How can a small protein grip a surface where oily side chains lie among charges of both signs? This site, on a STAS domain-containing protein from Nocardiopsaceae, sets a tryptophan and a leucine amid arginines and glutamates. Covering the nonpolar groups also takes water away from their charged neighbours, at a cost.

The target sequence is: MKQPTQIVAKVDYIGRGAVVTVPQSIEPWHTRCLREQLLWLLNERIEHLVIDFTPTLSCSSEMREVLERVHTRTQARGIGLSLVLSAESPAAKALEQTGLPRLLRTYADRAEAEGRLQESAAPPESAGSAVPTPRGGGPVARAS

The starting design, an 81-residue minibinder, is: GLSRRLARRIARRFKRFLKEARRKAGNRNERYKDYQSFRREIAEEFGGENAEAVDDLLQDFIEYFDFDDFDELDEIAREFA

Predicted starting complex, target first:
């Protein structure tokens, strides 16, 4: 259409992941832009993608195809894929035909998905830089 | 369609763009906006009667390349044409 520079979906980077918010309604040419945006995003260095359909009122067959292609690409690149899709949303019914809501981790609440991304962002502090050195834990033995 | 020569030229332009984008320390949203600008430049330069084919080629690049390995773009262009 007439808005080639408009970013079709909002992207928020959280930790090592990204949350993409699919708009309420999109015109067919926006679906091509959204496909491009999603595939571009999978070429960034992210470890997990969350696609948030909370505001989305309808999904066309084109959007189902986009989601299936994105899923295939995430599998090929070892990127996690999850959805925010409440049971009450109109998109949930439309996407059921793809089988993806049952196949993928699906959250009813965006805040839960964001929390999971934040947990995976920091190396576990007990395992990372905050992990106590063996200098003082328990029976300090140089062997065992 | 798009000739093999033109497809290879677009692949070289895309590789140059990706190398420059990879060096930038900017945020990832800015890189996507730069890509959209690049896409418009390519469409303006090579489009016209070829506009759909150029769009399809860039889609193939997006679907198959990796920021860590751009050398496959030449193969994609060869197979496209």
């Amino acid at each position: 259409m007439k808005q080639p520079t408009q970013i079709v979906a909002k992207v928020d980077y959280i930790g090592r992941g990204a949350v993409v918010t699919v708009p309420q309604s999109i015109e067919p040419w926006h679906t091509r832009c959204l496909r491009e945006q999603l595939l571009w995003l999978l070429n960034e260095r992210i470890e997990h993608l969350v696609i948030d359909f909370t505001p989305t009122l309808s999904c066309s067959s084109e959007m189902r195809e986009v989601l299936e292609r994105v899923h295939t690409r995430t599998q090929a690149r070892g990127i996690g894929l999850s959805l925010v899709l409440s049971a009450e949303s109109p998109a949930a019914k439309a996407l059921e035909q793809t089988g993806l809501p049952r196949l993928l981790r699906t959250y009813a609440d965006r805040a839960e998905a964001e929390g999971r991304l934040q947990e995976s962002a920091a190396p576990p502090e007990s395992a990372g830089s905050a992990v106590p050195t063996p200098r003082g834990g328990g029976p300090v033995a140089r062997a065992s | 369609g798009l000739s093999r020569r033109l497809a290879r030229r677009i692949a070289r332009r895309f590789k140059r763009f990706l190398k420059e984008a990879r060096r930038k320390a900017g945020n990832r949203n800015e890189r996507y906006k730069d890509y959209q600008s690049f896409r418009r430049e390519i469409a303006e330069e090579f489009g016209g009667e070829n506009a759909e084919a150029v769009d399809d080629l860039l889609q193939d690049f997006i679907e198959y390349f990796d920021f860590d390995d751009f050398d496959e773009l030449d193969e994609i262009a060869r197979e496209f044409a």

Every structure and outcome here comes from computed predictions of the interface, not from measurements.

At the start, the binder's Phe17, Leu18, Tyr32, Tyr35, Ile62 and Phe67 gather around target Trp40. Binder Arg31 and Arg39 pair with target glutamates, and binder Asp55, Glu63 and Asp68 with target arginines. Each trial is compared with the parent, the best design so far.

How does Arg28→Val/Gln36→Ile alter the way the binder recognises the target? Predicted recognition is about the same, and the parent stays. Both positions are in helix 2. Valine keeps the arginine's contacts with target Tyr13 and Glu44 and adds Val11 and Leu41. Isoleucine lies along target Thr5, Gln6 and Ile7, where glutamine only grazes Gln6. More contact evidently need not make a better design.

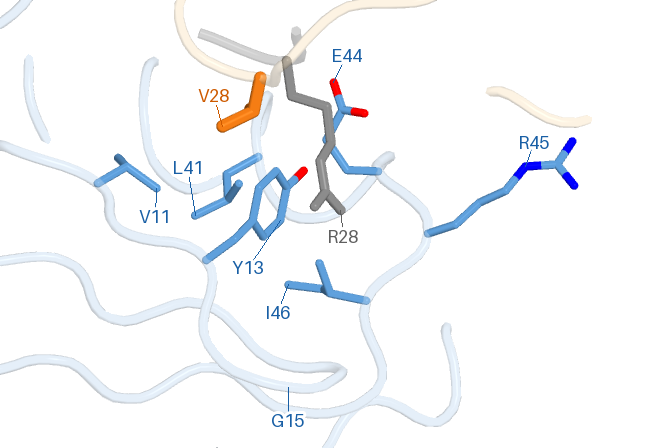
Arg28→Val beside target Val11, Tyr13, Leu41 and Glu44, with the old side chain gray, the new one orange and target residues blue. These views use one predicted model apiece and draw its polar contacts as dashes; the text goes by what most predictions agree on, which may be fewer bonds.

Is Tyr64→Phe/Phe65→Leu harmful or helpful to the complex? Helpful, by prediction, and both substitutions are carried forward. Position 64, at the end of helix 3, only brushes the target with either ring. In the following loop, Phe65 hardly reaches target Asn43, whereas Leu65 nestles against Trp40 and Asn43, with backbone hydrogen bonds to Asn43 and Arg77. Binder Phe67 also gains a backbone hydrogen bond to target Asn43. The smaller leucine may let the loop settle closer, though neither substitution is tested alone.

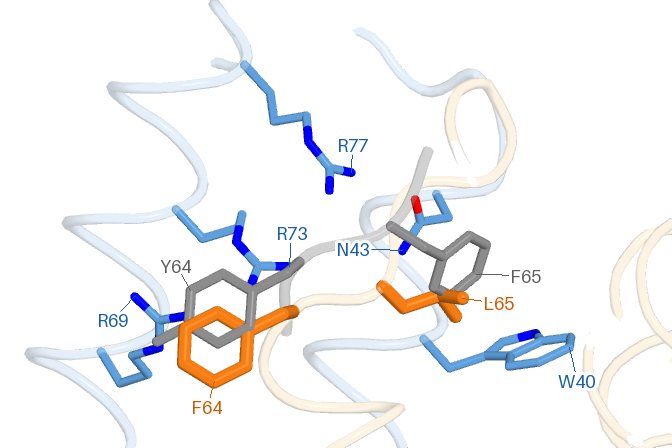
Tyr64→Phe/Phe65→Leu with target Trp40, Asn43, Arg69, Arg73 and Arg77.

Can you tell me how binding shifts, if at all, with Asp55→Tyr/Gln59→Tyr? Predicted binding shifts far downward, and the parent is kept. In its helix 3, Asp55 forms a salt bridge with target Arg32, and Gln59 skims target Arg32 and Glu36. The variant cannot be placed reliably, so its contacts are unknown. Two bulky rings may fit poorly on this charged patch.

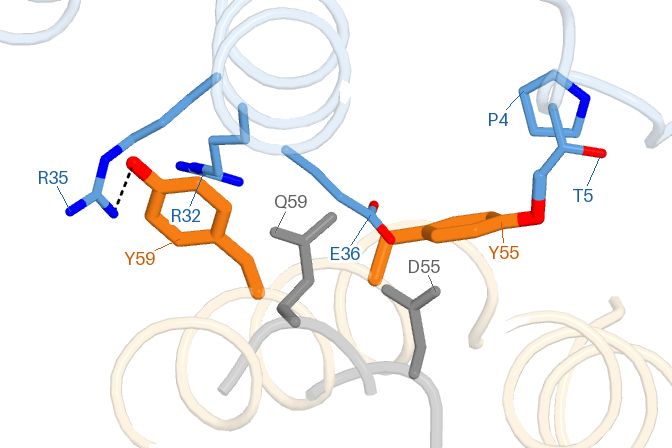
Asp55→Tyr/Gln59→Tyr with target Arg32, Arg35 and Glu36.

Does Phe17→Leu/Asn29→Tyr reduce the binder's affinity for the target? Yes, predicted affinity falls sharply, and both are dropped. Phe17, in helix 1, rests on target Trp40, and Asn29, in helix 2, on target Tyr13. No dependable arrangement emerges for the variant. Leucine might cover the tryptophan less well, or the new tyrosine might crowd the target's strand.

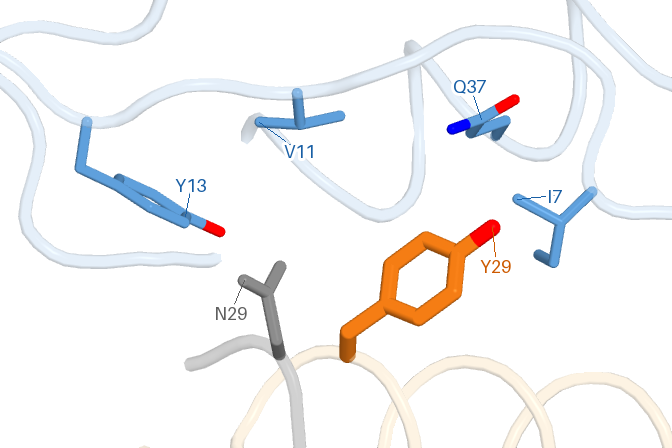
Asn29→Tyr with target Ile7, Val11, Tyr13 and Gln37.

What does Gln36→Leu/Arg40→Ser/Gln59→Glu do to recognition of the target? Predicted recognition improves, and this becomes the parent. Where Gln59 makes only glancing contact, Glu59 forms salt bridges with target Arg32, Arg35 and Arg69, although binder Asp55 and Glu63 give up their bridges to Arg32 and Arg35, respectively. In helix 2, Leu36 settles against target Gln6 and Ile7, while position 40 makes no lasting contact before or after. An acid centred among arginines is a plausible source of the gain, but the other substitutions may share in it.

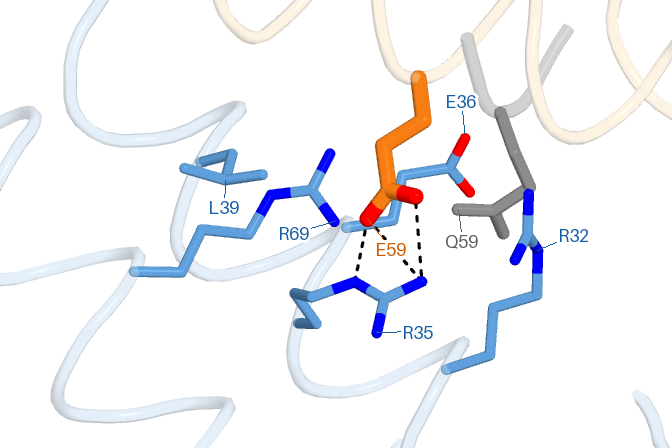
Gln59→Glu with target Arg32, Arg35, Leu39 and Arg69.

Does Arg31→Lys/Tyr32→Trp/Arg39→Ser harm or help the complex? It greatly harms the predicted complex and is discarded. In the parent's helix 2, Arg31 and Arg39 pair with target Glu44 and Glu36, and Tyr32 fits against target Ile7, Gln37 and Trp40. The variant's position is uncertain. Serine cannot supply a salt bridge, lysine has less reach and tryptophan needs more room, so any of them could contribute.

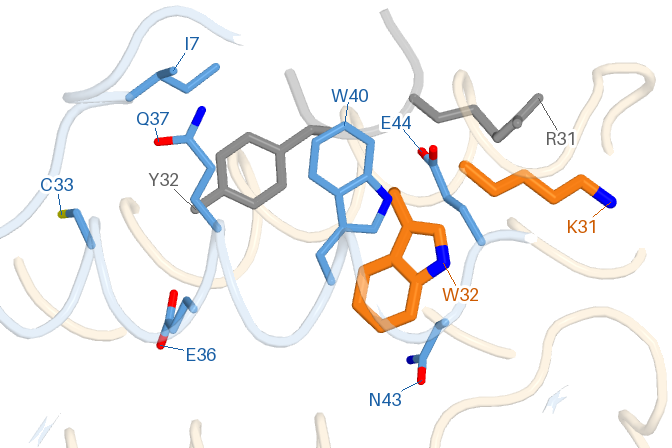
Arg31→Lys/Tyr32→Trp with target Ile7, Gln37, Trp40 and Glu44.

How does binding shift, if at all, with Glu63→Leu/Phe67→Leu? It is predicted to shift steeply downward, so the parent stands. In helix 3, Leu63 still touches target Leu39 but cannot reproduce the glutamate's salt bridge with Arg69. In the loop, Leu67 loses the ring's contact with target Trp40 and scarcely meets Asn43. The lost charge pair and the lost aromatic packing may both matter.

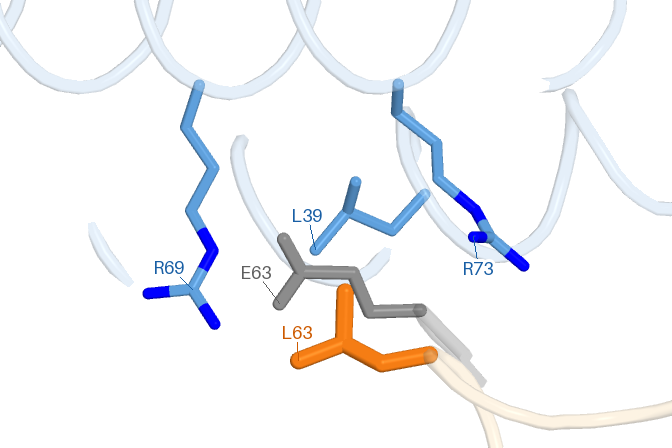
Glu63→Leu with target Leu39, Arg69 and Arg73.

Does Arg39→Pro/Phe67→Tyr lower affinity for the target? Yes, computed affinity is much lower, and neither is retained. The parent's Arg39 pairs with target Glu36, and its Phe67 leans on target Trp40 and Asn43. With no trustworthy model of the new complex, the causes are conjecture: proline removes the charge and may distort helix 2, while tyrosine brings a hydroxyl that must be accommodated.

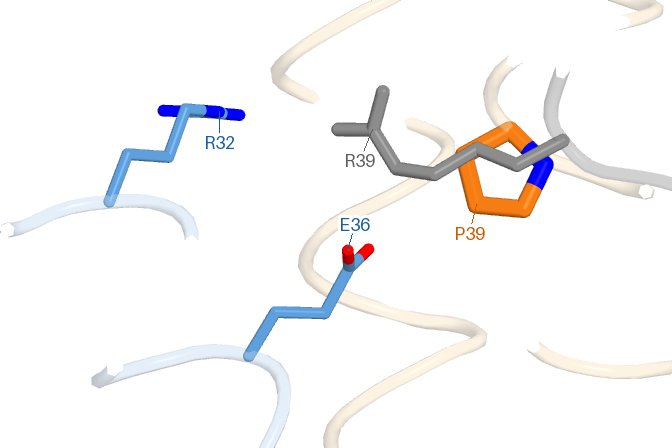
Arg39→Pro, laid onto the parent's pose, with target Arg32 and Glu36.

How does Glu59→Trp/Ile62→Leu/Phe67→Leu change the way the target is recognised? Modelled recognition becomes much worse, and the parent remains. Trp59 lies against target Arg32 and Arg35 but forfeits the glutamate's salt bridges. One turn along helix 3, Leu62 keeps the isoleucine's contacts with target Glu36 and Trp40 but loses Leu39, and binder Leu67 again misses Trp40. Bulk seems a poor exchange for charge at position 59, though the thinner nonpolar packing could also be responsible.

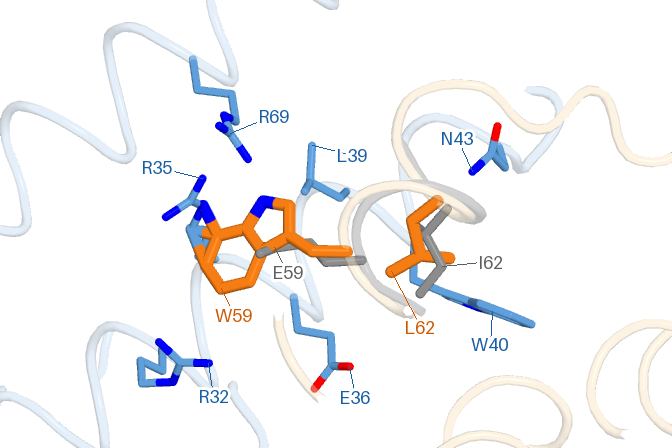
Glu59→Trp/Ile62→Leu with target Arg32, Arg35, Leu39, Trp40 and Arg69.

Is Tyr32→Phe/Asp55→Leu/Asp74→Glu harmful or helpful to the complex? Helpful, as modelled, and all three enter the parent. Without the hydroxyl, the binder's ring keeps target Gln37 and Trp40 and exchanges Ile7 for Cys33 and Glu36. Binder Lys33 and Leu36 gain contacts with target Val8 and Cys33, respectively, suggesting that helix 2 sits more snugly. Leu55 preserves the aspartate's packing and backbone hydrogen bond with target Arg32, so a charge there seems dispensable. Position 74, in helix 4, has no persistent contact either way. The credit cannot be assigned to one substitution.

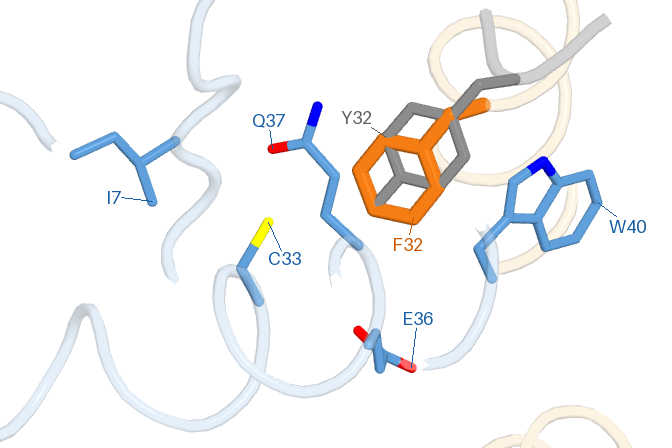
Tyr32→Phe with target Ile7, Cys33, Glu36, Gln37 and Trp40.

Could you say how binding shifts, if at all, with Leu36→Arg/Arg39→Leu/Asp56→Glu? Computed binding drops a long way, and the variant is set aside. The parent's Leu36 touches target Gln6 and Cys33, while its Arg39 and, in helix 3, Asp56 pair with target Glu36 and Arg32. The variant finds no convincing placement. Leucine at 39 cannot pair with an acid, and arginine at 36 may be too long and polar for the space it inherits.

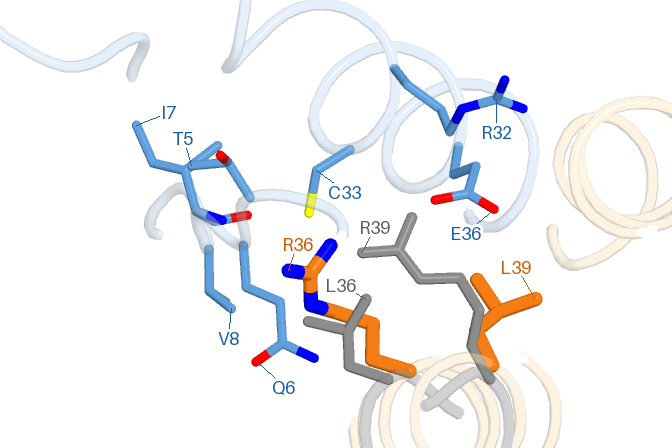
Leu36→Arg/Arg39→Leu, laid onto the parent's pose, with target Gln6, Arg32, Cys33 and Glu36.

Does Phe32→Gln/Glu59→Arg/Glu63→Lys reduce affinity for the target? Yes, it reduces predicted affinity, and none of the three is kept. The binder moves on the target. Gln32 hydrogen-bonds to target Gln37 and still touches Trp40, but both charge reversals remove salt bridges to the target's arginines. Arg59 pairs with target Glu36 instead, while lying near the like charge of Arg69, and Lys63 moves to target Arg77. The new contacts apparently do not repay the losses.

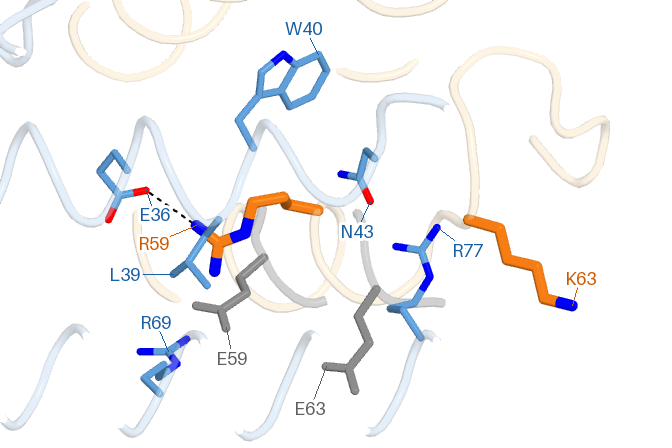
Glu59→Arg/Glu63→Lys, with the parent laid onto the new pose, beside target Glu36, Trp40, Arg69 and Arg77.

How does Glu52→Val/Asp60→Glu alter recognition of the target? Predicted recognition is essentially unchanged, and the parent continues. In helix 3, position 52 only grazes target Arg32 with either side chain, and Glu60 loses the aspartate's faint contact with target Arg69. Both sit at the margin of the interface, which probably explains the tolerance.

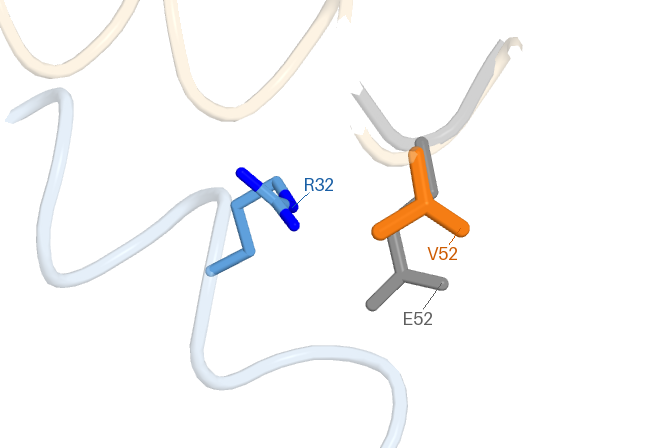
Glu52→Val with target Arg32.

Does Arg39→Lys/Glu63→His/Asp68→Asn harm or help the complex? It is predicted to do considerable harm and goes no further. Lys39 preserves the salt bridge to target Glu36. However, His63 loses the bridge to target Arg69 and the packing against Leu39, and Asn68, in the loop, loses the bridge to target Arg45. Removing two acids that face arginines is a likely cause, although helix 2 also sheds some packing.

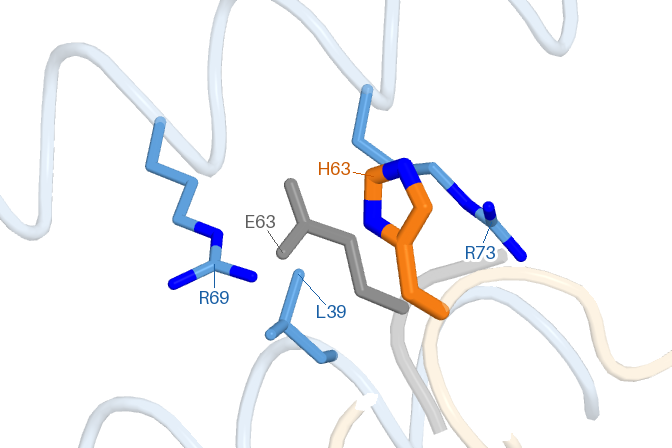
Glu63→His with target Leu39, Arg69 and Arg73.

Which way does binding shift, if at all, with Leu36→Met/Arg39→Asn/Asp68→Glu? Far downward, by prediction, so the parent is retained. Met36 keeps target Cys33 and trades Gln6 for Thr5 and Glu36. The short, neutral Asn39 hardly reaches target Glu36, and Glu68 fails to maintain the aspartate's salt bridge with target Arg45. The two missing charge pairs may explain the fall, and position 68 suggests that length matters as well as charge.

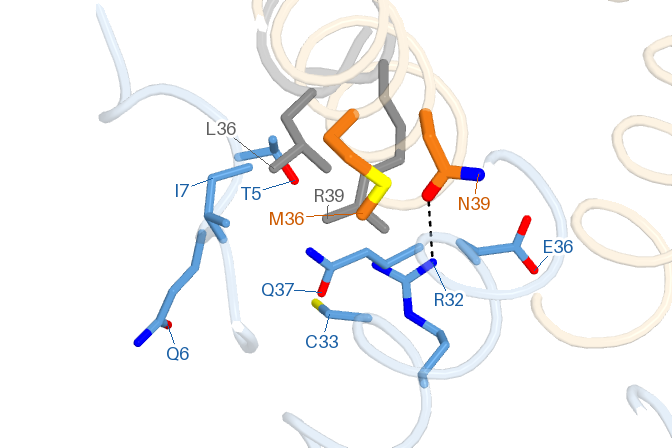
Leu36→Met/Arg39→Asn with target Thr5, Gln6, Cys33 and Glu36.

Does Glu59→Lys/Glu63→Val/Phe67→Met lower the binder's affinity? Yes, modelled affinity falls heavily, and these substitutions are left out. The parent's two glutamates engage target Arg32, Arg35 and Arg69 between them, and its Phe67 covers part of target Trp40. The new complex is too uncertain for its contacts to be read. Lysine would presumably be repelled by the arginines, valine offers them no charge, and methionine lacks the flat ring.

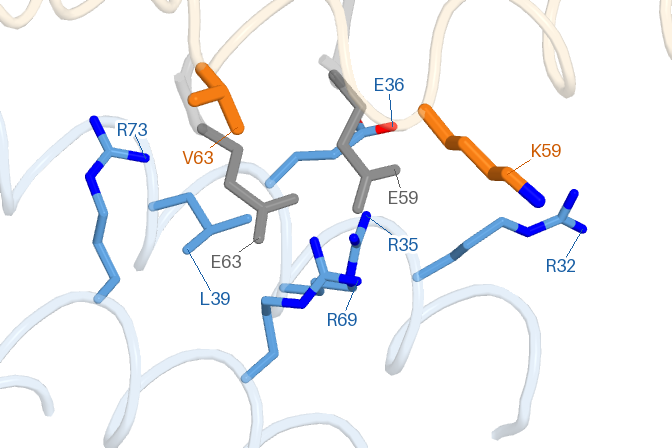
Glu59→Lys/Glu63→Val with target Arg32, Arg35, Leu39, Arg69 and Arg73.

Which design is best overall? It is the one from the tenth trial, which carries Tyr32→Phe/Gln36→Leu/Arg40→Ser/Asp55→Leu/Gln59→Glu/Tyr64→Phe/Phe65→Leu/Asp74→Glu. It is predicted to be far better than the start, and its interface is modelled with confidence.

Its sequence is: GLSRRLARRIARRFKRFLKEARRKAGNRNERFKDYLSFRSEIAEEFGGENAEAVLDLLEDFIEFLDFDDFDELEEIAREFA

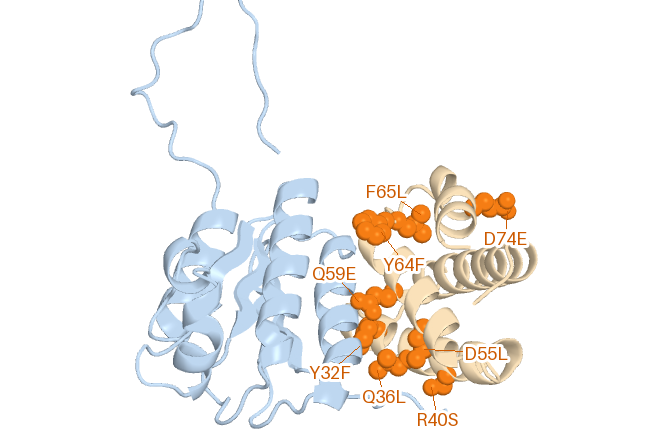
The whole final complex, with the target pale blue, the binder pale orange and the side chains that differ from the start as orange spheres.

What does this target want from a binder? The predictions favour a nonpolar cluster around target Trp40, supplied by binder Phe17, Leu18, Phe32, Tyr35, Ile62 and Phe67, with leucines nearby at 36, 55 and 65. Around it they favour matched charges: binder Asp56, Glu59 and Glu63 facing the patch of target Arg32, Arg35 and Arg69, binder Asp68 facing target Arg45, and binder Arg31 and Arg39 facing target Glu44 and Glu36. Binder positions 52 and 60 appear more forgiving.

The predictions argue against positive or nonpolar side chains at 59 and 63, and against giving up Arg39, Phe67 or Asp68, since every variant that does any of these fares worse. Because the substitutions always come in groups, each preference for a single position remains an inference.